# Tuning a minibinder against a universal stress protein

The surface this binder covers combines the edge of a β-sheet, the oily face of a helix and a meandering stretch near the N-terminus. It belongs to a universal stress protein from Verrucomicrobiota, possibly a single domain of it.

Target sequence: MKAIPKTSRGSSSDKRSSTRAVITDSSGHRVASAPLTGLAPLRFHIGTILVPMDFSNHSRHALRYAQSFAEQFGARLCLLHVVEPVVPTGEFGYAPVLPEDLDDQRLKSARAKMQTLVSELGTNVTVEPIVHLGRAWKEIVETARATPADLLIISTHGYTGFKYALLGSVAEKIVRHAPCPVLVVRPEERDFI

Starting binder, 63 residues: MSDEFELDFDLSGTIFIFPEAEVSEDDGDVVVDFDGQSLRISSKDNVTVLREGDYLYIEFNKN

Co-folded model of the target and the binder:
């Protein structure tokens, strides 16, 4: 459902002059404001949400947020698992060539796991499982461009506060290259591992 | 009048990151304009807004 504002916000010049943008410094404190401009009826549309999945509790936690967004906006979910190419154990210089169909076998196995995950979610939301072979952050960004995704929801390890230097290298690369807004879900530290 | 774009669920413990967005405050709410669209975030709870470079970060703090 697209939310079409039935809105009389057309008298926006008053709201614009009274409304301020909130800008914070690197310490997280508010430092400036600016007027809101261009009040046409506001629409926020999310048609496709991309969620990277590695089957961990953290990625499943992020998926719960994605389900809430999809239910509210009538969006479809794209669940992406990235299978990284196998690097032979030991020496790169003389490692044997892997069987030609090994990556195909791993992709098939990953697709089966994704189908199981989708079946556990129920049928209230349209869900498309996607499995790609490649480098995780790169495939995630490329898939976000290709669908195209309107929202990318990721979970990160090691996030411990407001400073974004703690996002981790994979999450930081995703954020820096994402073609759409990104929602980062903190690790849920409930109990022991 | 109930067709406003308000999020109907709790985002506490998350960070919403927008590339090349403008942010403003309207009657206490945070309004994010990006890519010709707008999102209104009720800030009755705790949000922290940070701009670094071309990115807008909105942290939904836990209570």
């Amino acid at each position: 459902m697209k939310a079409i504002p039935k809105t009389s916000r057309g008298s926006s010049s008053d709201k614009r002059s009274s409304t301020r943008a909130v800008i914070t410094d690197s310490s997280g404190h508010r430092v400036a404001s600016a007027p809101l401009t261009g009040l046409a009826p506001l629409r926020f549309h999310i048609g496709t949400i991309l969620v990277p999945m590695d089957f961990s509790n953290h990625s499943r936690h992020a998926l719960r947020y994605a389900q809430s967004f999809a239910e509210q906006f009538g969006a479809r979910l794209c669940l992406l698992h990235v299978v990284e190419p196998v690097v032979p154990t030991g020496e790169f210089g003389y490692a044997p060539v892997l069987p030609e169909d090994l990556d195909d076998q791993r992709l098939k196995s990953a697709r089966a796991k994704m189908q199981t995950l989708v079946s556990e979610l129920g049928t209230n939301v349209t869900v498309e499982p996607i499995v790609h072979l490649g480098r995780a952050w790169k495939e995630i960004v490329e898939t976000a461009r290709a669908t195209p995704a309107d929202l990318l929801i990721i979970s990160t390890h090691g996030y411990t506060g407001f400073k974004y230097a703690l996002l981790g290298s994979v999450a930081e690369k995703i954020v820096r290259h994402a073609p759409c807004p990104v929602l980062v879900v903190r690790p849920e530290e409930r109990d022991f591992i | 009048m109930s067709d406003e774009f308000e999020l109907d669920f709790d985002l506490s413990g998350t960070i919403f990151i927008f590339p090349e967005a403008e942010v403003s405050e309207d009657d206490g709410d945070v309004v994010v304009d990006f890519d010709g669209q707008s999102l209104r975030i009720s800030s009755k709870d705790n949000v922290t807004v940070l701009r670094e470079g071309d990115y807008l970060y909105i942290e939904f703090n836990k209570n």

All structures and outcomes here come from computer modelling, and none is measured. Each round applies mutations to the parent sequence, meaning the best design so far. Mutated residues are always the binder's, and the partners they touch are the target's.

## The binder's middle strands and N-terminus

Round 1 tries Glu25Asp, Asp26Asn and Phe34Tyr. Glu25 forms a salt bridge with target Arg20, Asp26 has no steady partner, and Phe34 rests on Phe44 and Pro181. Will the binder engage more strongly?

No, about as strongly, the model predicts, so the starting design stays. The pose shifts, the shorter Asp25 loses the salt bridge, and Tyr34 keeps only Pro181. New packing of binder Leu11 on target Leu183 may compensate.

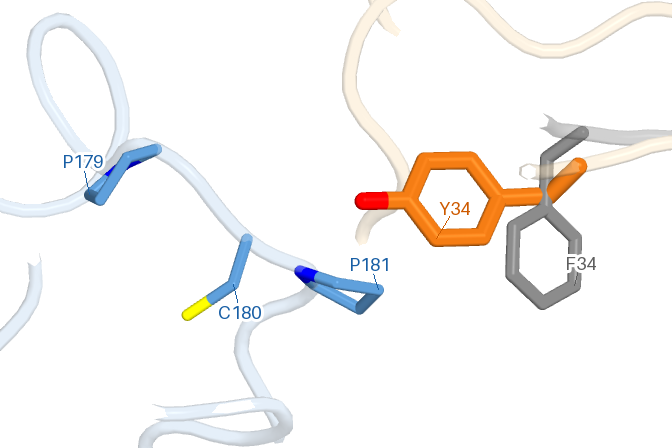
Phe34Tyr near target Pro179, Cys180 and Pro181, with the old side chain gray, the new one orange and target residues blue. The close-ups each come from a single predicted structure, whose polar contacts are dashed; a bond that most other predictions lack is treated as absent in the text.

Round 2 makes Met1Ser, Val31His and Ser38Ala. Of these, only Ser38 has steady contacts, lying against target Leu42 and pairing backbones with Arg43. Does the binder bind better?

Yes, predicted binding goes up, and this becomes the parent sequence. In a shifted pose, His31 grazes Leu36, Ala38 brushes Leu42 and Phe44, and binder Phe34 leaves Phe44. These faint contacts don't explain the gain.

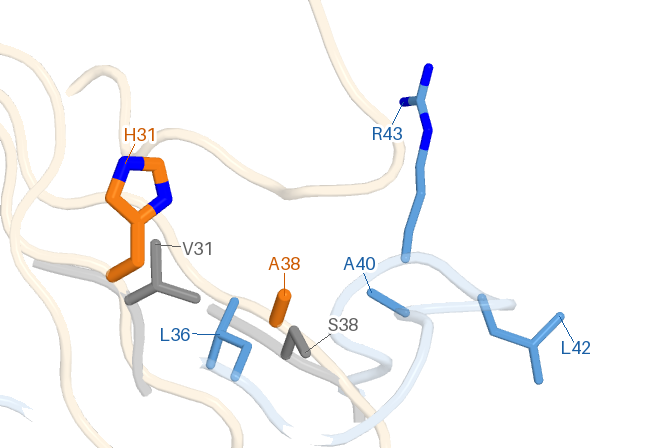
Ser38Ala and Val31His with target Leu36, Leu42 and Arg43.

Round 3 brings Asp3Ala, Phe5Leu and Asp45Tyr. Asp3 skims target Leu42, Phe5 lies on Arg43 and Phe73, and Asp45 is unengaged. Is binding affected?

It seems so: modelled binding improves, and all three are carried forward. Ala3 settles on Arg43 and Phe44, Leu5 sits against Phe69 and Phe73, and Tyr45 stays free. Shedding a charge and fitting leucine against aromatic rings plausibly suit this greasy patch, though neither change is isolated.

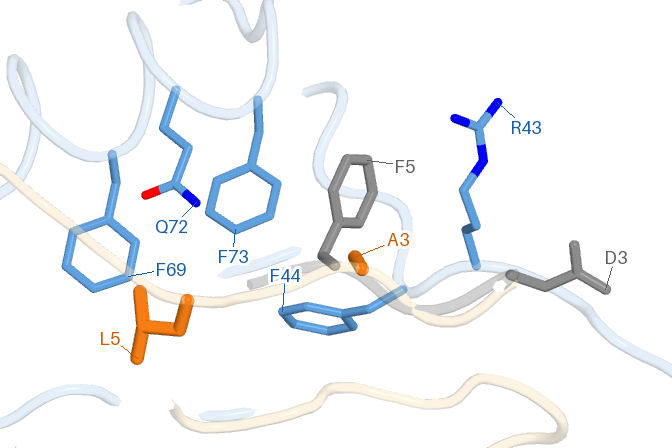
Phe5Leu and Asp3Ala with target Arg43, Phe44, Phe69 and Phe73.

Round 4 combines Ser2Ala, Ser24Thr and Phe34Tyr. Ser2 grazes target Arg43, Ser24 grazes Ser33 and Ala34, and Phe34 is back on both Phe44 and Pro181. Should this variant keep, gain or lose binding?

It is predicted to gain, and becomes the parent sequence. Thr24 packs against Ala34 and Pro35, perhaps thanks to its extra methyl group, while the other two positions keep their partners. Phe34Tyr also appeared in a neutral round, so its own contribution is uncertain.

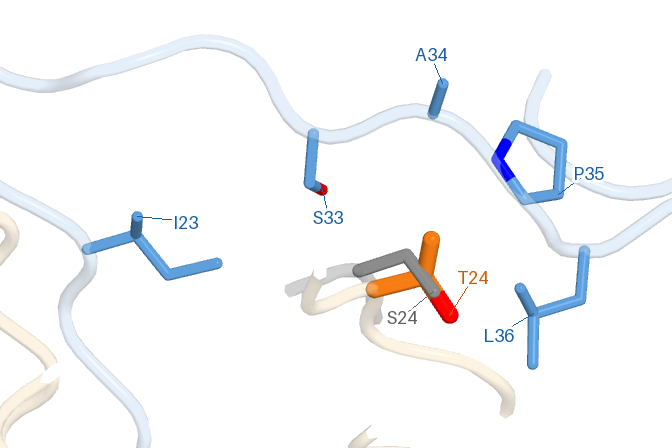
Ser24Thr beside target Ser33, Ala34 and Pro35.

## Along the target's strands

Round 5 introduces Val47Met, Arg51Glu and Asn61His. Arg51 pairs its backbone with target Thr24, while the other two lack steady contacts. Does this strengthen binding?

No, predicted binding gets far weaker, and the mutations are dropped. The model cannot place the binder reliably. Reversing the charge at position 51, near the target's acidic Asp25, is one possible cause.

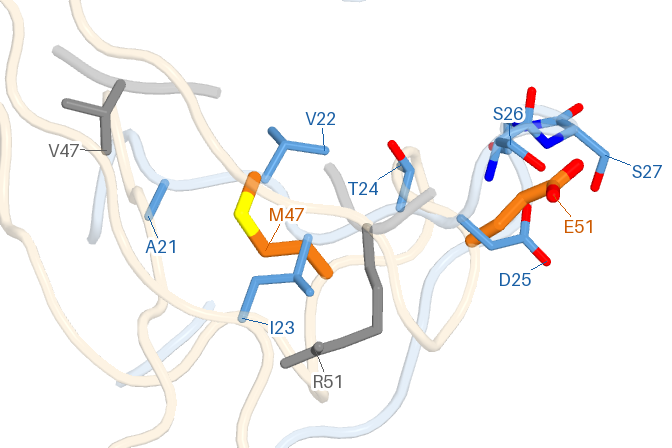
Val47Met and Arg51Glu overlaid on the parent's pose, with target Ile23, Thr24 and Asp25.

Round 6 tests Glu25Val, Glu52Asp and Asn61His. Glu25 now rests on target Ala21, Glu52 on Ser26, and Asn61 on nothing. What would you expect?

Expect roughly unchanged binding, so the parent sequence stands. Val25 adds nonpolar contact with Ile23, and Asp52 keeps Ser26. Elsewhere, binder Thr24 gains Leu36 while binder Leu11 loses Phe69, possibly an even trade. Asn61His looks tolerable.

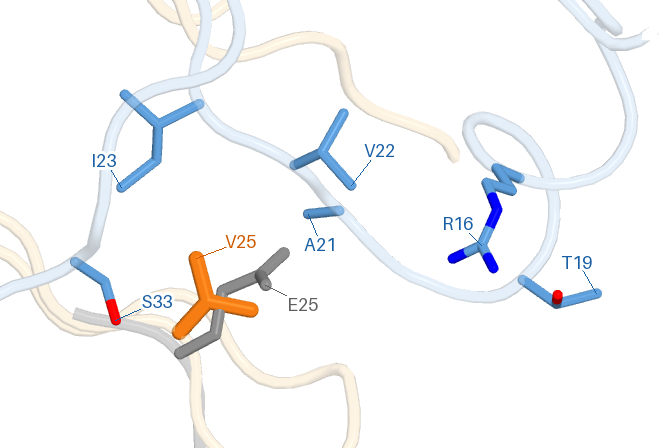
Glu25Val near target Ala21 and Ile23.

Round 7 joins Ile15Thr to Glu25Val and Arg51Glu. Ile15 forms a backbone hydrogen bond with target Val184, Glu25 touches Ala21, and Arg51 pairs with target Thr24. Will the binder hold on more strongly?

No, less strongly in the prediction, and the variant is set aside. The pose moves, and Thr15 keeps its backbone bond, but Glu51 loses its pairing and Val25 only brushes Lys6 and Ser8. Since Glu25Val was tolerated before, suspicion falls on the other two.

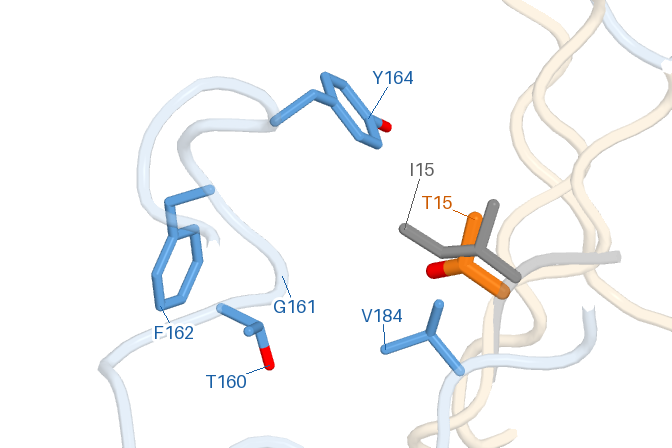
Ile15Thr with target Phe162, Tyr164 and Val184.

Round 8 makes Asp10Pro, Ile15Thr and Val47Met. Asp10 skims target Tyr65, Ile15 bonds to Val184, and Val47 has no steady partner. Is binding any better?

No, the computed binding is far worse, and none is kept. Pro10 meets Phe192 and Thr15 retains its bond, but in the shifted pose binder Ala3 leaves Phe44 and binder Leu5 leaves Phe69. Proline may constrain the loop unhelpfully, though both accompanying mutations have appeared in other losses.

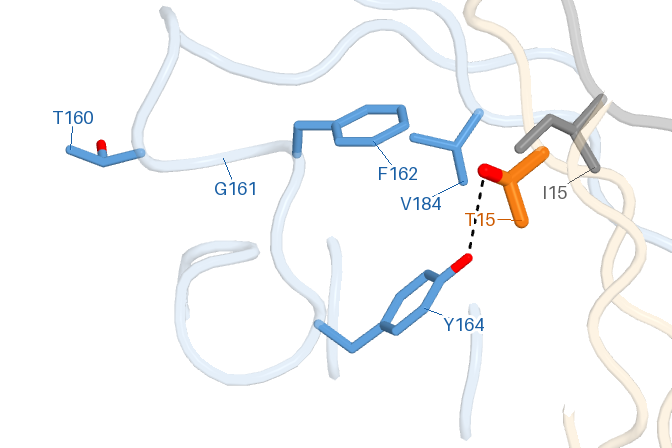
Ile15Thr beside target Gly161, Phe162 and Val184.

Round 9 groups Asp10Pro, Arg51Glu and Asn61His. Asp10 lightly touches target Tyr65, Arg51 pairs with target Thr24, and Asn61 is free. Does binding change?

It appears to: modelled binding weakens sharply, with no dependable pose, and the parent sequence remains. Every variant carrying Arg51Glu has now lost ground, which suggests an acid is unwelcome there, but Asp10Pro could contribute too.

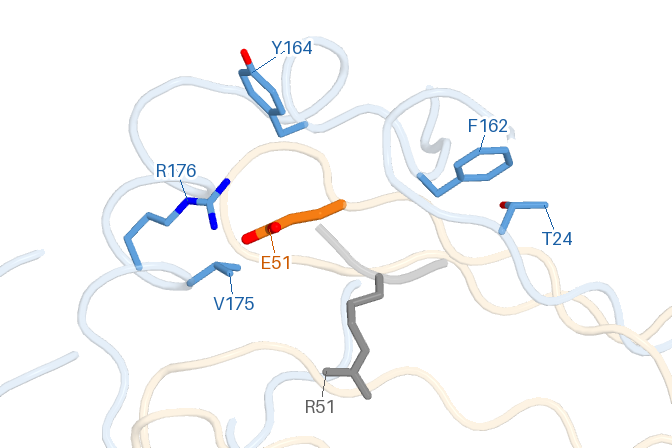
Arg51Glu overlaid on the parent's pose, with target Thr24, Phe162 and Tyr164.

## Between the target's helix and sheet

Round 10 applies Leu11Arg, Thr14Lys and Glu52Arg. Leu11 lies on target Tyr65 and Phe69, Thr14 on Tyr65, Leu183 and Val185, and Glu52 on Ser26. Is binding kept, gained or lost?

A large loss is predicted, and the variant is discarded. No convincing complex forms. Positions 11 and 14 face largely hydrophobic surface, where long, charged side chains are probably costly to bury.

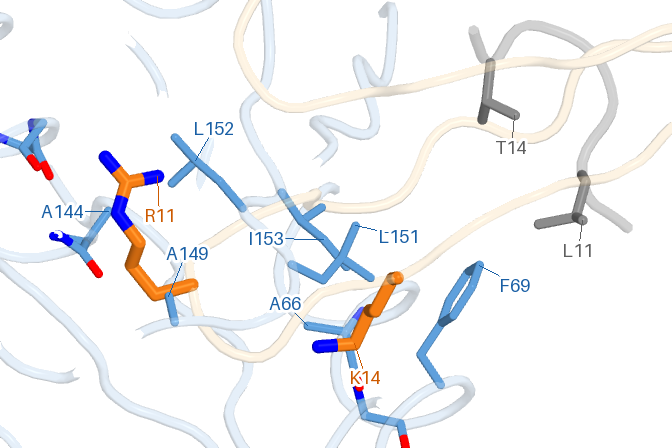
Thr14Lys and Leu11Arg overlaid on the parent's pose, with target residues including Phe69 and Leu151.

Round 11 tries Phe16Leu, Glu25Arg and Leu39Glu. Phe16 nestles among target Phe69, Leu151, Pro181 and Leu183, while Glu25 touches Ala21 and Leu39 touches Phe44. Does the grip tighten?

No, predicted binding falls a long way, so these go no further. The binder shifts, Leu16 keeps only Leu183, and Arg25 finds no partner. Glu39 hydrogen-bonds to the Phe44 backbone but puts a charge beside its ring. Leucine may underfill the pocket that phenylalanine occupied.

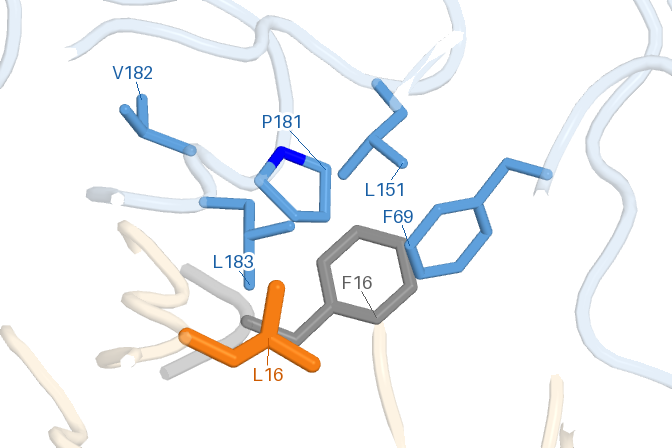
Phe16Leu among target Phe69, Leu151, Pro181 and Leu183.

Round 12 brings Phe16Tyr, Glu52Ser and Lys62Arg. Phe16 fills that same pocket, Glu52 meets target Ser26, and Lys62 is unengaged. What should we expect?

Expect much weaker binding, leaving the parent sequence in place. The model settles on no reliable pose. Tyrosine would carry a hydroxyl into a nonpolar pocket, a plausible penalty, although the other mutations aren't ruled out.

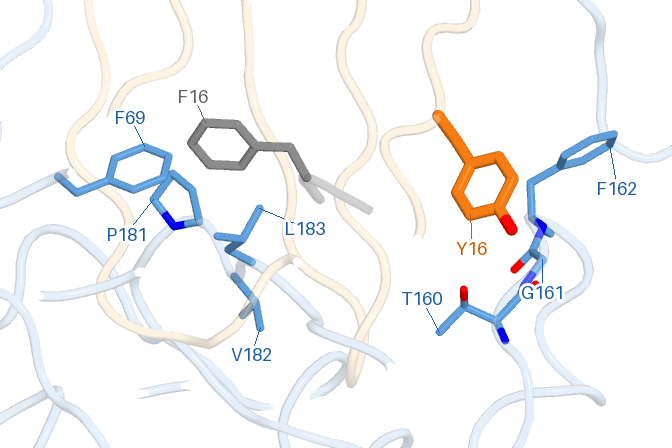
Phe16Tyr overlaid on the parent's pose, with target Phe69, Pro181 and Leu183.

Round 13 makes Leu5Asp, Leu7Phe and Asn63Ala. Leu5 covers target Phe69 and Phe73, Leu7 touches Phe69 and Gln72, and Asn63 has no steady contact. Will engagement be stronger?

No, it is predicted to be weaker, and the set is dropped. Asp5 disengages and the pose shifts, with Phe7 taking over Phe69 and Phe73. A carboxylate probably suits these rings poorly, and the new phenylalanine may make up only part of the loss.

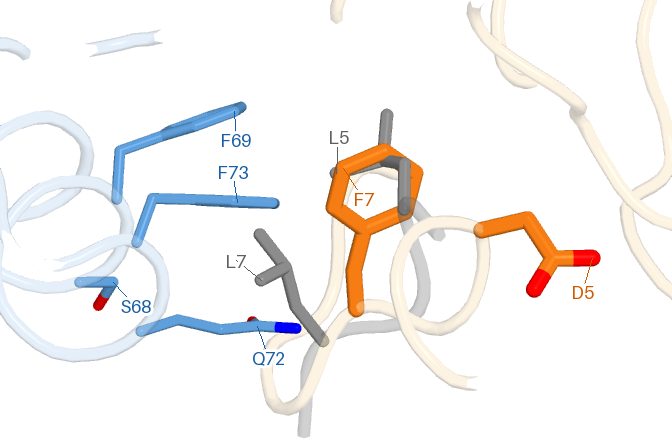
Leu7Phe and Leu5Asp with target Phe69, Gln72 and Phe73.

## The sheet edge and its flanks

Round 14 tests Phe9Tyr, Ile17Arg and Gly36Gln. Phe9 rests on target Tyr65, Ile17 packs against Val175 and pairs backbones with Val182, and Gly36 pairs with Leu42. Does the binder do better?

No, modelled binding is far worse, and nothing is retained. Tyr9 adds Arg64, Gln36 keeps its pairing, and Arg17 adds hydrogen bonds to the backbones of Val175, Ala178 and Cys180. But the pose moves, and binder Tyr55 stops packing on Arg176. The new bonds may not repay burying a charge.

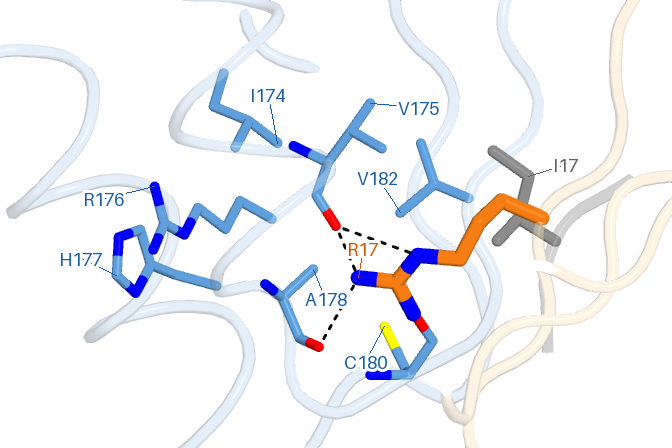
Ile17Arg with target Val175, Ala178, Cys180 and Val182.

Round 15 combines Ala3Ser, Leu7Val and Asp27Met. Ala3 sits on target Arg43 and Phe44, Leu7 on Phe69 and Gln72, and Asp27 is free. Is there an effect on binding?

Apparently so: predicted binding drops steeply, and the parent sequence is unchanged. With no trustworthy pose, we can only guess that serine is too polar beside Phe44 or that valine falls short of the helix.

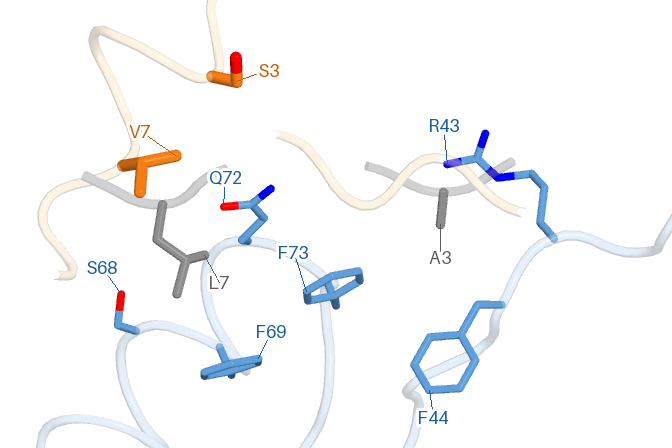
Leu7Val and Ala3Ser overlaid on the parent's pose, with target Arg43, Phe44, Phe69 and Gln72.

Round 16 introduces Ala3Gln, Phe16Met and Glu25Gly. Ala3 contacts target Arg43 and Phe44, Phe16 occupies the pocket by Leu151, and Glu25 touches Ala21. Will binding hold, rise or fall?

It is expected to fall heavily, so the variant is rejected. Its placement is too uncertain to read. Flexible methionine may replace a flat ring poorly, while glycine could loosen the binder's strand.

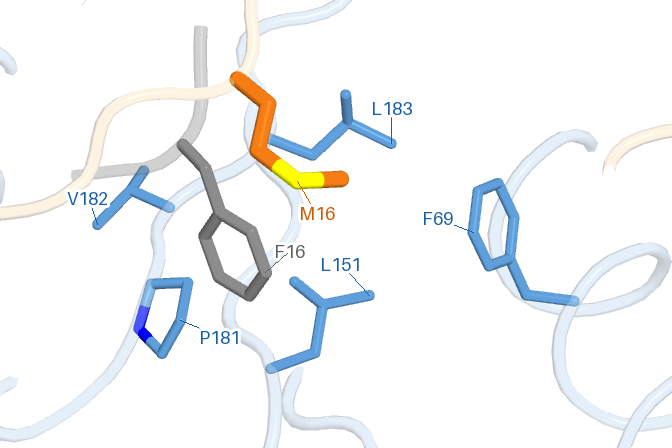
Phe16Met with target Phe69, Leu151, Pro181 and Leu183.

Round 17 applies Ile17Leu, Leu50His and Glu52Gln. Ile17 meets target Val175 and Val182, Leu50 lies on Asp25 and Phe162, and Glu52 on Ser26. Do these strengthen binding?

No, computed binding is much weaker, and they are left behind. No well-defined complex emerges. Leucine lacks the β-branching that suits isoleucine to a strand, and histidine is more polar against Phe162, so either could matter.

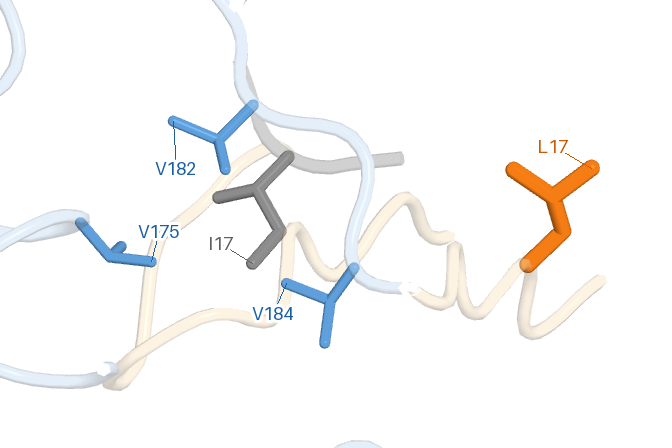
Ile17Leu overlaid on the parent's pose, with target Val175, Val182 and Val184.

Round 18 makes Ile17Trp, Arg51Leu and Glu52Tyr. Ile17 sits against target Val175 and bonds to Val182, Arg51 pairs with target Thr24, and Glu52 touches Ser26. What would you predict?

Expect far weaker binding, and the parent sequence stays. Trp17 keeps its contacts and reaches Phe162, but Leu51 disengages and Tyr52 only grazes Arg176. As the pose shifts, binder Leu11 loses Phe69 and binder Thr14 loses Leu183. The bulky ring may be pushing the binder out of position.

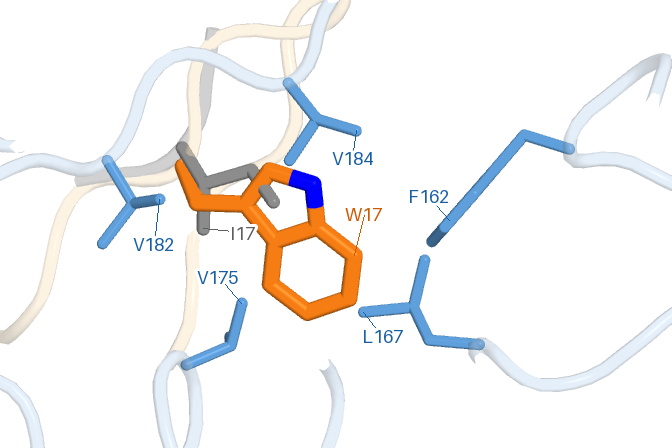
Ile17Trp with target Phe162, Val175 and Val182.

## What this target wants

The best design comes from round 4, with predicted binding far better than the start and a confidently modelled interface. It carries Met1Ser, Ser2Ala, Asp3Ala, Phe5Leu, Ser24Thr, Val31His, Phe34Tyr, Ser38Ala and Asp45Tyr.

Its sequence: SAAELELDFDLSGTIFIFPEAEVTEDDGDVHVDYDGQALRISSKYNVTVLREGDYLYIEFNKN

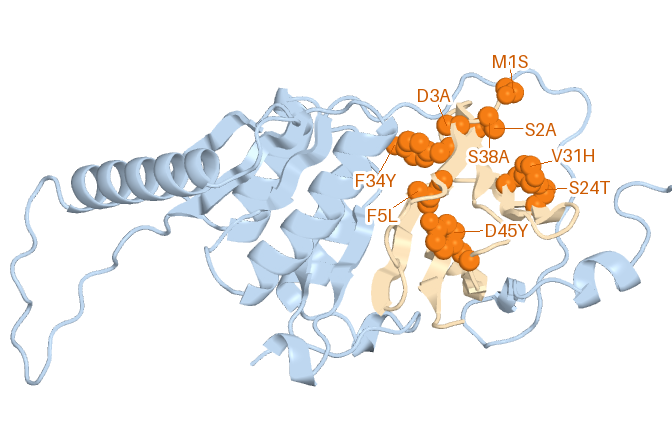
The final complex, with the target pale blue, the binder pale orange and side chains that differ from the start as orange spheres.

The predictions favor a binder that extends the target's sheet, pairing its Ile15 and Ile17 with target Val184 and Val182. Between them, Phe16 fills the pocket formed by target Phe69, Leu151, Pro181 and Leu183. Every variant replacing Phe16 or Ile17 fares far worse, though always alongside other mutations.

Around that core, the models prefer nonpolar side chains at binder positions 5, 7 and 11 against the target helix, and a compact, uncharged threonine at 14. Target Phe44 is well served by a small alanine at binder position 3, an aromatic ring at 34 and leucine at 39. Thr24 and Arg51 of the binder help hold the target's N-terminal stretch, while positions 25 and 61 tolerate some change.

The predictions argue against charges on the oily patches, an acid at binder position 51, proline at 10, and swaps at 16 or 17, even ones that look conservative or add hydrogen bonds.